Biochemist: The target is a YcxB-like protein domain-containing protein from Leptospirillum.

Target sequence: MEKERYVLIPDKKGALWSGLFHGSALFMSGILSYEYYGQGHPSVLFYVFFFSFWLALFSGYTSVLNNCLLLTPRSLKSVTTTDKSVILEWKNGDADEIVRKLNFQGGRTILGVWGDTVDKRRVQATIRRNSVTKEQFTKLLKELEGIRDSEKSKN

Starting binder: EEREREREREEREREIREILEELEEAEEKMYKGWFILEIILIKIAKKGRGGGEISEFFEAMFIAYFRYMFKRIIKMMLIEELREID

Predicted structure:
């Protein structure tokens, strides 16, 4: 019956630190892969740094653009709690409603929320601590605990 | 008994969440600039003395990155285990 919608804002501080971390890893992996390739025959170390470059690229996309800056189509736009469910609205206009097996973990920097939709798809979302106010985060956690504990008492 | 199985599930869940809390604390410290300190410490340990090449600094950075990514992978595996308990 009661609904509360939490609209996420970019976590600029998290984007800065995660961007520096992933950006430096990307830069260093690129330089080292070039260094070990340019000797006429690729070495094992070339492939290690080449793979690491791509790993840093993908992890950086997920961490910085998707989760911190909220700039991708699959970035989370808002979270809405009800008495019994959690509605995840994505920036591409899609929405998923978690109605069963709601659970969550974290809260220091990142809060992970997951569960099943009515059609038994497993969905998950990541909420940066700094994407909401401190008051909103505290309230959201209490609501998530309530929904999870209500489901557990029925089972 | 059903109560005993539920208690075992709750104990396992609690253990996993304790491990996740430690991983999240380490992850928070890494992202808040501690990765710079970790890189410096790894570089010092590798050399044993002062001075060094730019590539040794890059390799220390690479080691710090892989340690972070390893913890991240374990975190993801433990979260998936939590999903399976429930």
């Amino acid at each position: 019956m009661e609904k509360e919608r939490y609209v996420l804002i970019p976590d600029k501080k998290g984007a800065l630190w995660s961007g520096l971390f992933h950006g430096s890893a990307l830069f260093m992996s690129g330089i080292l892969s070039y260094e070990y390739y340019g000797q006429g025959h690729p070495s094992v170390l070339f492939y290690v740094f080449f793979f690491s470059f791509w790993l840093a690229l993908f992890s950086g996309y997920t961490s910085v653009l998707n989760n911190c800056l909220l700039l991708t189509p699959r970035s989370l736009k808002s979270v809405t709690t009800t008495d019994k469910s959690v509605i995840l609205e994505w920036k591409n206009g899609d929405a998923d409603e978690i109605v069963r097996k709601l659970n969550f973990q974290g809260g220091r920097t990142i809060l992970g929320v997951w569960g099943d939709t009515v059609d038994k798809r497993r969905v998950q979302a990541t909420i940066r601590r700094n994407s909401v106010t401190k008051e909103q985060f505290t309230k959201l956690l209490k609501e998530l605990e309530g929904i999870r504990d209500s489901e557990k008492s029925k089972n | 008994e059903e109560r005993e199985r539920e208690r075992e599930r709750e104990e396992r869940e609690r253990e996993i969440r304790e491990i996740l809390e430690e991983l999240e604390e380490a992850e928070e410290k890494m992202y808040k600039g501690w990765f710079i300190l970790e890189i410096i410490l790894i570089k010092i340990a590798k050399k044993g003395r002062g001075g060094g090449e730019i590539s040794e600094f890059f390799e220390a950075m690479f080691i710090a990155y892989f340690r972070y990514m390893f913890k991240r992978i374990i975190k993801m595996m433990l979260i998936e285990e939590l999903r399976e308990i429930d």

Structural biologist: All structures and outcomes here are computed, so "better" reflects a prediction rather than a measured affinity.

Biochemist: Take L20A/E25S, in the binder's first helix. L20 rests against target Q105, and E25 against target R108. Does this variant attach better than the starting design?

Structural biologist: No, it is predicted to attach far less well, with no reliable placement on the target. Shortening both side chains may remove support along this stretch. The starting sequence remains the working design.

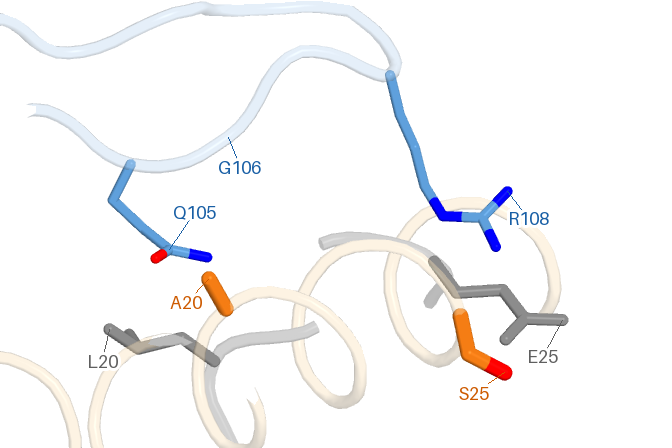
L20A/E25S laid onto the earlier pose near target Q105 and R108, with old side chains gray, new ones orange and target residues blue. Here and below, any dashes link polar atoms that lie close in one sampled model; the description keeps to bonds found in a majority of the models.

Biochemist: In R17M/M61E, binder R17 hydrogen-bonds to target N103, Q105 and the F104 backbone, while M61, in the second helix, lies against target S24 and M28. Is this a stronger or weaker candidate?

Structural biologist: Much weaker, it seems: no convincing complex is predicted. Methionine cannot reproduce arginine's hydrogen bonds, and glutamate brings charge to a largely nonpolar spot. Either could be responsible.

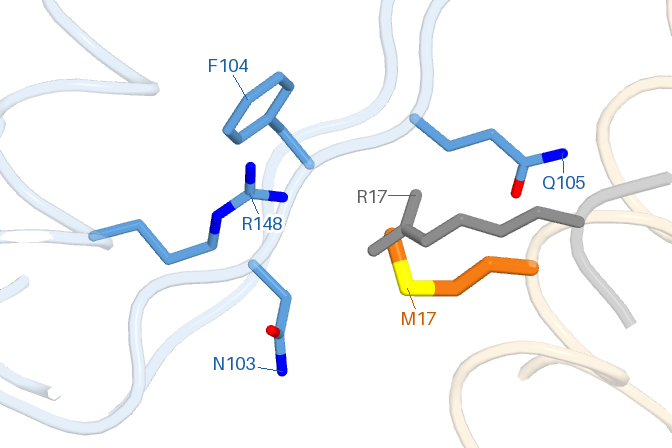
R17M with target N103, F104, Q105 and R148.

Biochemist: Is F35L/G51K deleterious? Binder F35 touches target L20 and F21, and G51 has no steady partner.

Structural biologist: No, it is predicted to be advantageous and becomes the working design. L35 meets target W17, while K51 only grazes target E35. Binder W34 gains contact with target F21, and binder E24 hydrogen-bonds to the target's T109 backbone, though two polar links near the binder's C-terminus disappear. The smaller leucine may let the first helix settle better, but its effect cannot be separated from the lysine's.

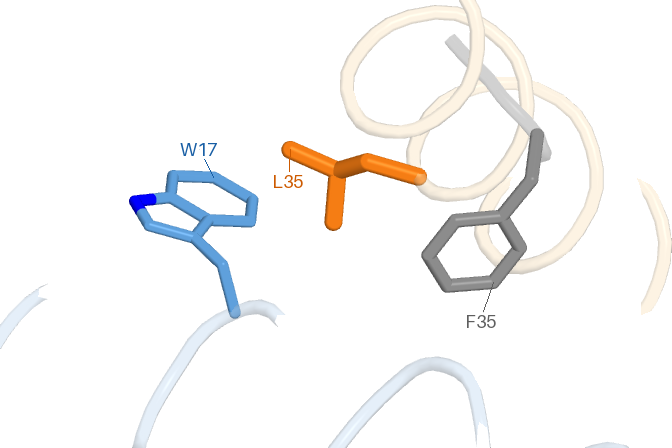
F35L beside target W17, with the old binder laid onto the new pose.

Biochemist: Does R17F/L20M weaken or strengthen binding? Both old residues lean on target Q105, and R17 also makes those hydrogen bonds.

Structural biologist: Neither; predicted binding is about steady, so we keep the working design. The binder shifts, with F17 covering target residues including Q105, I110 and W114, and M20 reaching target I110 and T126. This new packing may offset the hydrogen bonds lost by binder R17 and E24.

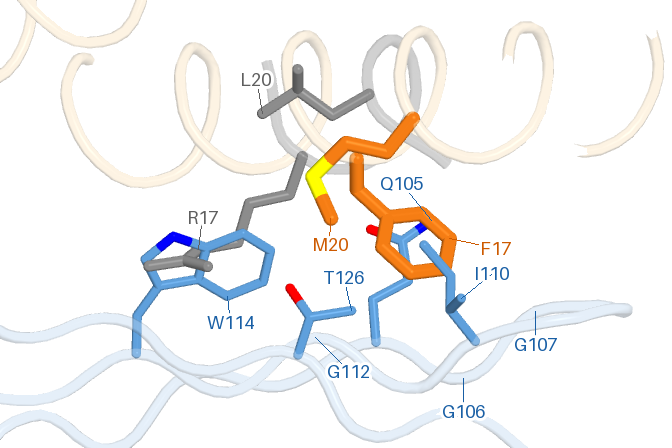
R17F/L20M near target Q105, I110, W114 and T126, with the old binder laid onto the new pose.

Biochemist: Binder F58 sits against target M28, I31 and L32, and binder E59 hydrogen-bonds to target Y36. Does the binder attach better after F58A/E59I?

Structural biologist: No, about as before in the prediction, and neither replacement is kept. A58 only brushes target M28 and L32, and I59 finds no lasting partner. New contacts, binder L41 with target M28 and a salt bridge from binder E25 to target R108, may compensate.

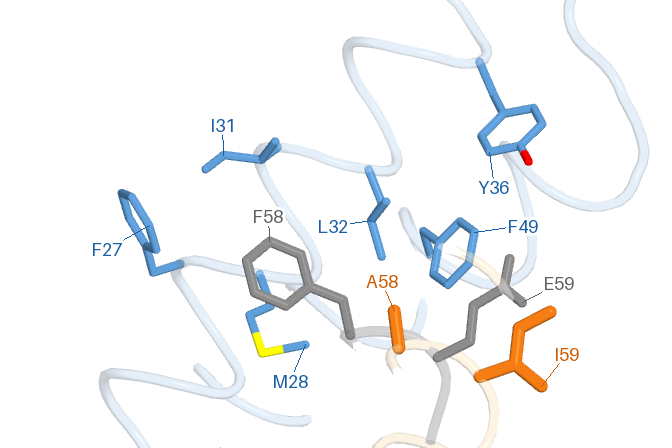
F58A/E59I with target M28, I31, L32 and Y36.

Biochemist: What kind of candidate is E28N/L41Q, stronger or weaker? Binder E28 forms a salt bridge with target R108 and touches T109; binder L41 just reaches target M28.

Structural biologist: Far weaker by prediction, without a trustworthy binding arrangement. Neutral asparagine cannot keep the salt bridge, which is a plausible cause, although the polar glutamine may also disturb helix packing.

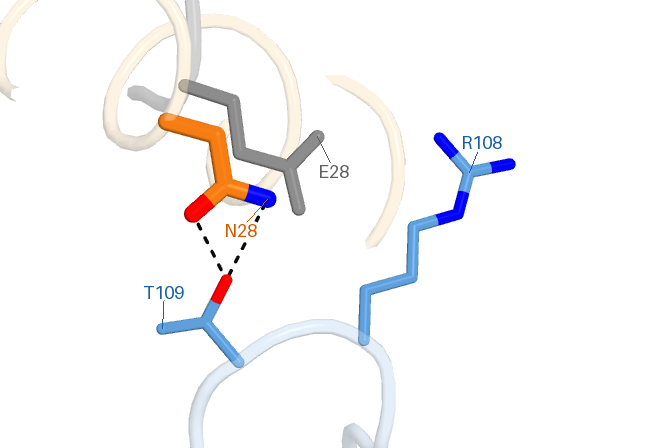
E28N with target R108 and T109.

Biochemist: Next is E24K/Y65S. Binder E24 hydrogen-bonds to the backbone of target R108 and T109. Binder Y65 nestles against target F21, A25 and A56 and hydrogen-bonds to S59. Is the pair deleterious?

Structural biologist: Yes, severely in the model, which cannot place the binder with confidence. Lysine puts a positive charge beside the target's arginine, and serine removes a broad ring from the target's helical face. Both could hurt.

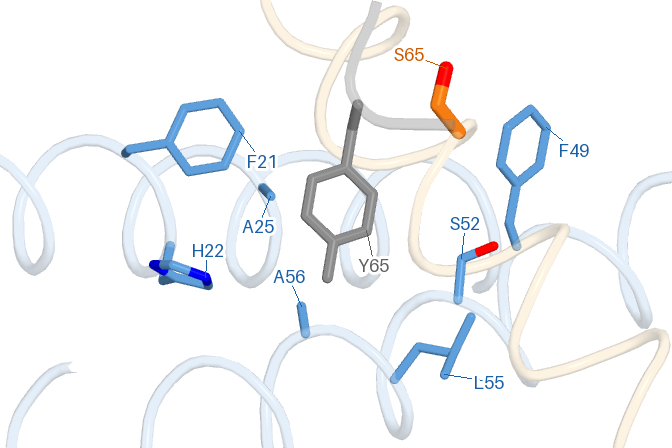
Y65S laid onto the earlier pose near target F21, A25 and A56.

Biochemist: With L20S/W34T, binder L20 starts against target Q105, while W34 covers target F21, S24 and M28 and hydrogen-bonds to S24. Does binding weaken or strengthen?

Structural biologist: It is predicted to weaken greatly, leaving no dependable pose. Two large hydrophobic side chains become small polar ones, probably sacrificing too much buried surface.

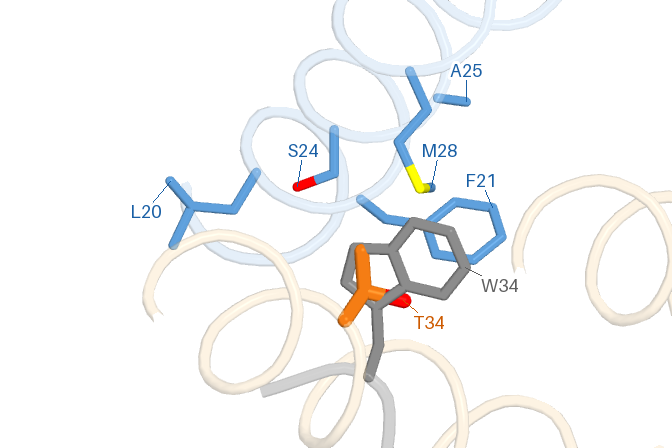
W34T with target F21, S24 and M28.

Biochemist: Consider F62I/R83Y. Binder F62 touches target F49 and S52. Binder R83 lies against target W114 and R122, forms a salt bridge with D116 and hydrogen-bonds to the V123 backbone. Does the variant attach better?

Structural biologist: Yes, it is predicted to attach better, and it becomes the working design. I62 contacts target A25, S29 and F49, and binder Y65 switches its hydrogen bond from target S59 to H22. Y83 stays against target W114 and R122 and hydrogen-bonds to D116. Isoleucine may fit the helical face better, and tyrosine may relieve repulsion from R122, but neither can take sole credit.

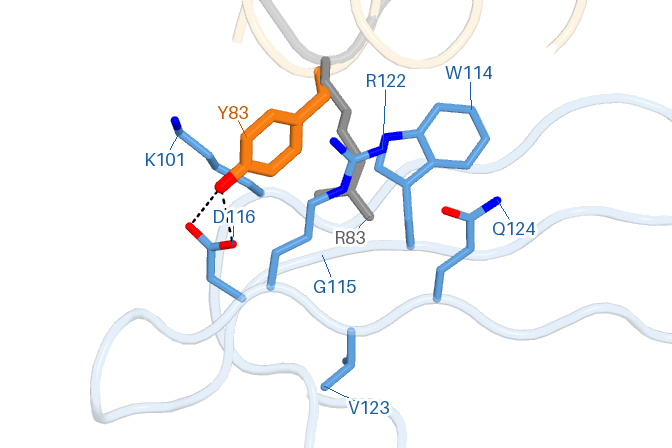
R83Y with target W114, D116 and R122.

Biochemist: Would R17F/Y31F make a stronger or weaker candidate? Binder R17 still bonds to target N103, F104 and Q105, and binder Y31 touches target W17, S18 and F21.

Structural biologist: Weaker, the prediction suggests, so it is set aside. F17 again spreads across target Q105, I110 and W114, while F31 meets target W17 and L20. The binder shifts and loses salt bridges from its E13 to target K152 and its E21 to target R108. Those losses may outweigh the new packing, though R17F was tolerated with another partner.

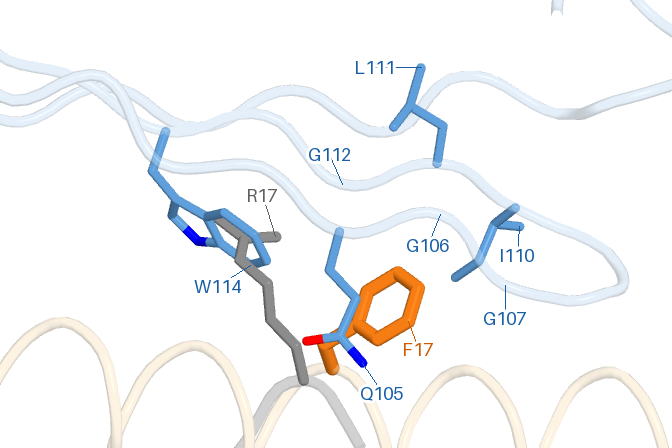
R17F near target Q105, I110 and W114, with the old binder laid onto the new pose.

Biochemist: Is E13D/W34E deleterious? Binder E13 pairs with target K152, and W34 now lies across target F21, A25 and M28, still bonding to S24.

Structural biologist: Yes, it is expected to be highly deleterious, and no credible complex emerges. Glutamate seems poorly suited to tryptophan's hydrophobic patch, and the shorter aspartate might also struggle to reach the lysine.

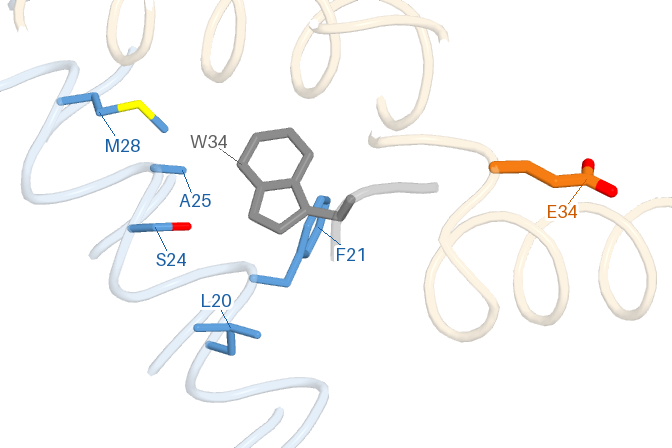
W34E laid onto the earlier pose near target F21, S24, A25 and M28.

Biochemist: Binder L82, near the end of the second helix, rests on target W114. Does L82Y weaken or strengthen binding?

Structural biologist: It strengthens predicted binding and joins the working design. Y82 itself makes no steady target contact. Elsewhere, binder E24 gains contact with target G107 and a hydrogen bond to T109, and binder E59 settles against target Y36, while binder R17 loses its hydrogen bonds. The benefit may be indirect; the contacts do not really explain it.

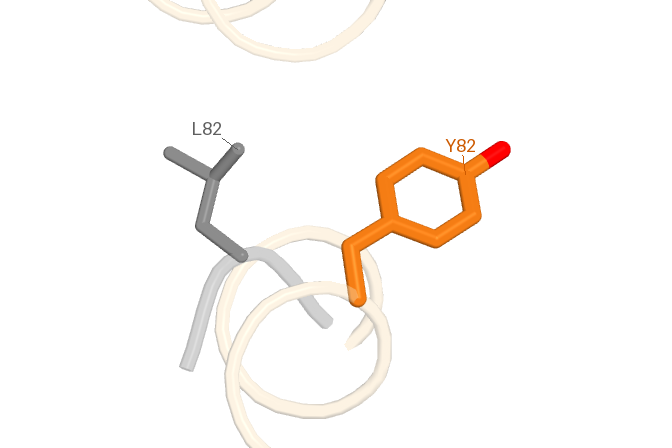
L82Y, with the old binder laid onto the new pose and no target residue close enough to be drawn.

Biochemist: Does the binder attach better after L20M/W34H? Its L20 still touches target Q105, and its W34 target F21, S24, A25 and M28.

Structural biologist: No, it is predicted to attach far less well, with no settled position. Methionine was tolerated at position 20 alongside R17F, so suspicion falls on the smaller, more polar histidine.

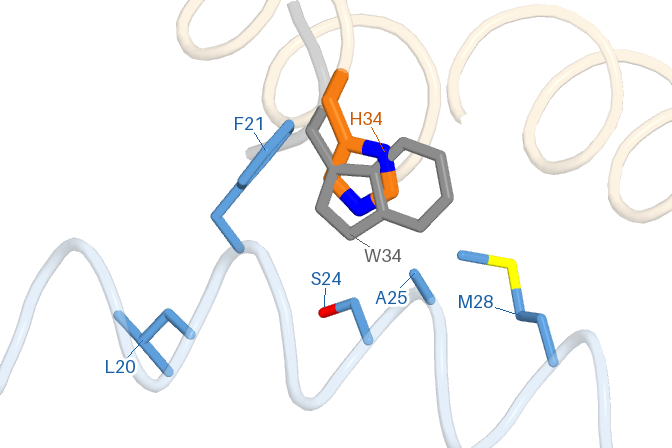
W34H with target F21, S24, A25 and M28.

Biochemist: In Y31F/W34H, the binder's tyrosine contacts target W17, S18 and F21, beside the tryptophan's patch. Stronger candidate or weaker?

Structural biologist: Much weaker, it appears, and the modelled placement is again unreliable. Y31F appeared earlier in a variant that still docked, which points toward histidine without isolating it.

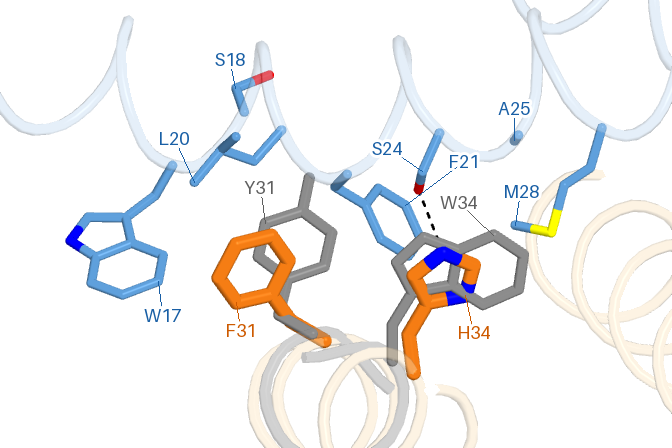
Y31F/W34H with target W17, S18, F21, S24 and M28.

Biochemist: Is W34H deleterious alone, replacing just the ring that covers target F21, A25 and M28 and bonds to S24?

Structural biologist: Yes, strongly so by prediction: this replacement is enough to lose any convincing pose. Histidine can donate a hydrogen bond too, so tryptophan's larger hydrophobic surface is probably what matters. That also fits the threonine and glutamate variants.

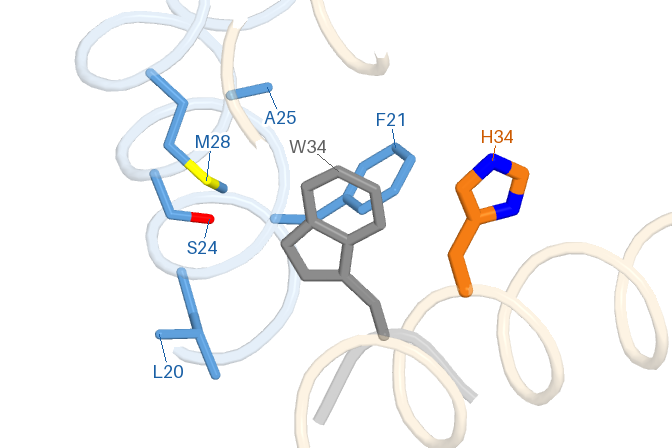
W34H laid onto the earlier pose near target F21, S24, A25 and M28.

Biochemist: W34H/E80D replaces that same tryptophan and binder E80, which only skims target Q124. Does it weaken or strengthen binding?

Structural biologist: Predicted binding weakens sharply, with no clear docking position. Histidine alone does that, so we learn only that aspartate does not rescue it.

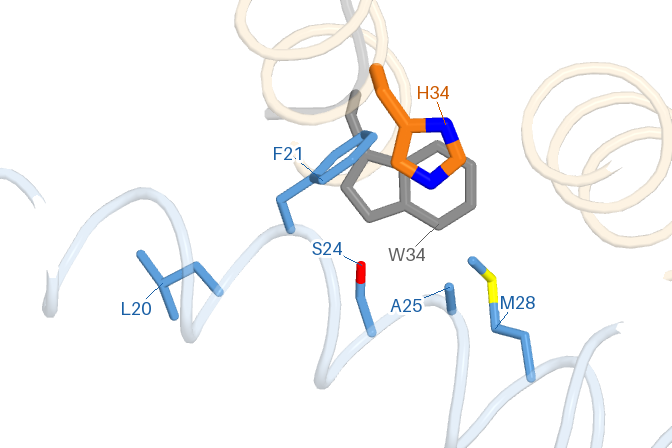
W34H from this pair, with target F21, S24, A25 and M28.

Biochemist: For E24A/Y65L, binder E24 lies along target G107 and R108 and hydrogen-bonds to R108 and T109. Binder Y65 touches target F21, H22, A25 and A56, bonding to H22. Does this one attach better?

Structural biologist: No, far less well in the prediction, which yields no reliable complex. Both replacements remove side-chain hydrogen bonding, and leucine lacks tyrosine's flat ring. These positions only ever change together, so either might be the sensitive one.

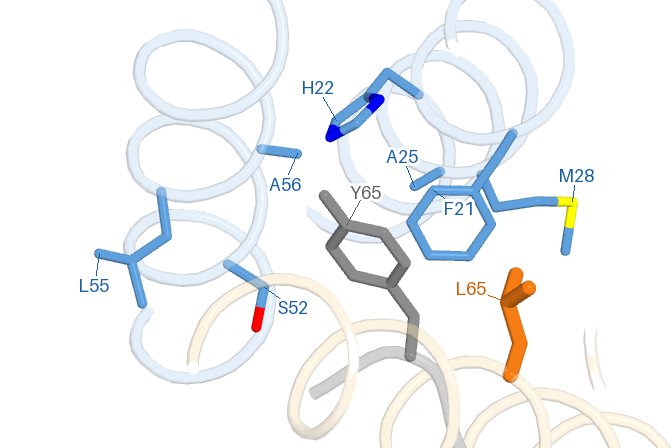
Y65L with target F21, H22, A25 and A56.

Biochemist: Which design is best overall?

Structural biologist: The one carrying F35L/G51K/F62I/L82Y/R83Y. It is predicted to bind far better than the start, with a confidently modelled interface.

Final binder: EEREREREREEREREIREILEELEEAEEKMYKGWLILEIILIKIAKKGRGKGEISEFFEAMIIAYFRYMFKRIIKMMLIEEYYEID

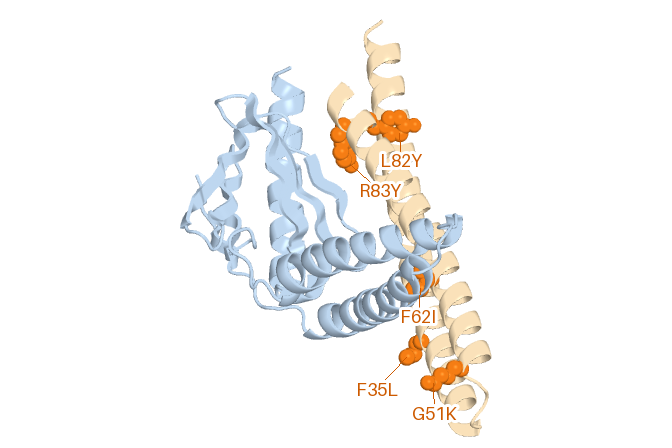
The whole final complex, with the target pale blue, the binder pale orange and side chains that differ from the start as orange spheres.

Biochemist: What does this target want from a binder?

Structural biologist: The predictions favor broad hydrophobic coverage of the target's helical face around F21, A25 and M28. Binder W34 has the clearest support, with Y31 and Y65 adding rings around target F21. Paired replacements suggest that the aliphatic L35 and I62 suit this face, while the ring at binder 58 may be dispensable.

Beyond that face, they favor acidic binder residues: E24 and E28 at the target's R108 loop, and E13 near target K152. Binder R17 and L20 lie against target Q105, and a neutral aromatic at binder 83 suits target W114 and R122. Tyrosine at binder 82 is favored for unclear reasons.

Above all, the predictions argue against a smaller or charged residue at binder 34. On weaker evidence from pairs, they also discourage shrinking binder L20 or Y65, putting charge at binder 61, or removing the acids facing target R108.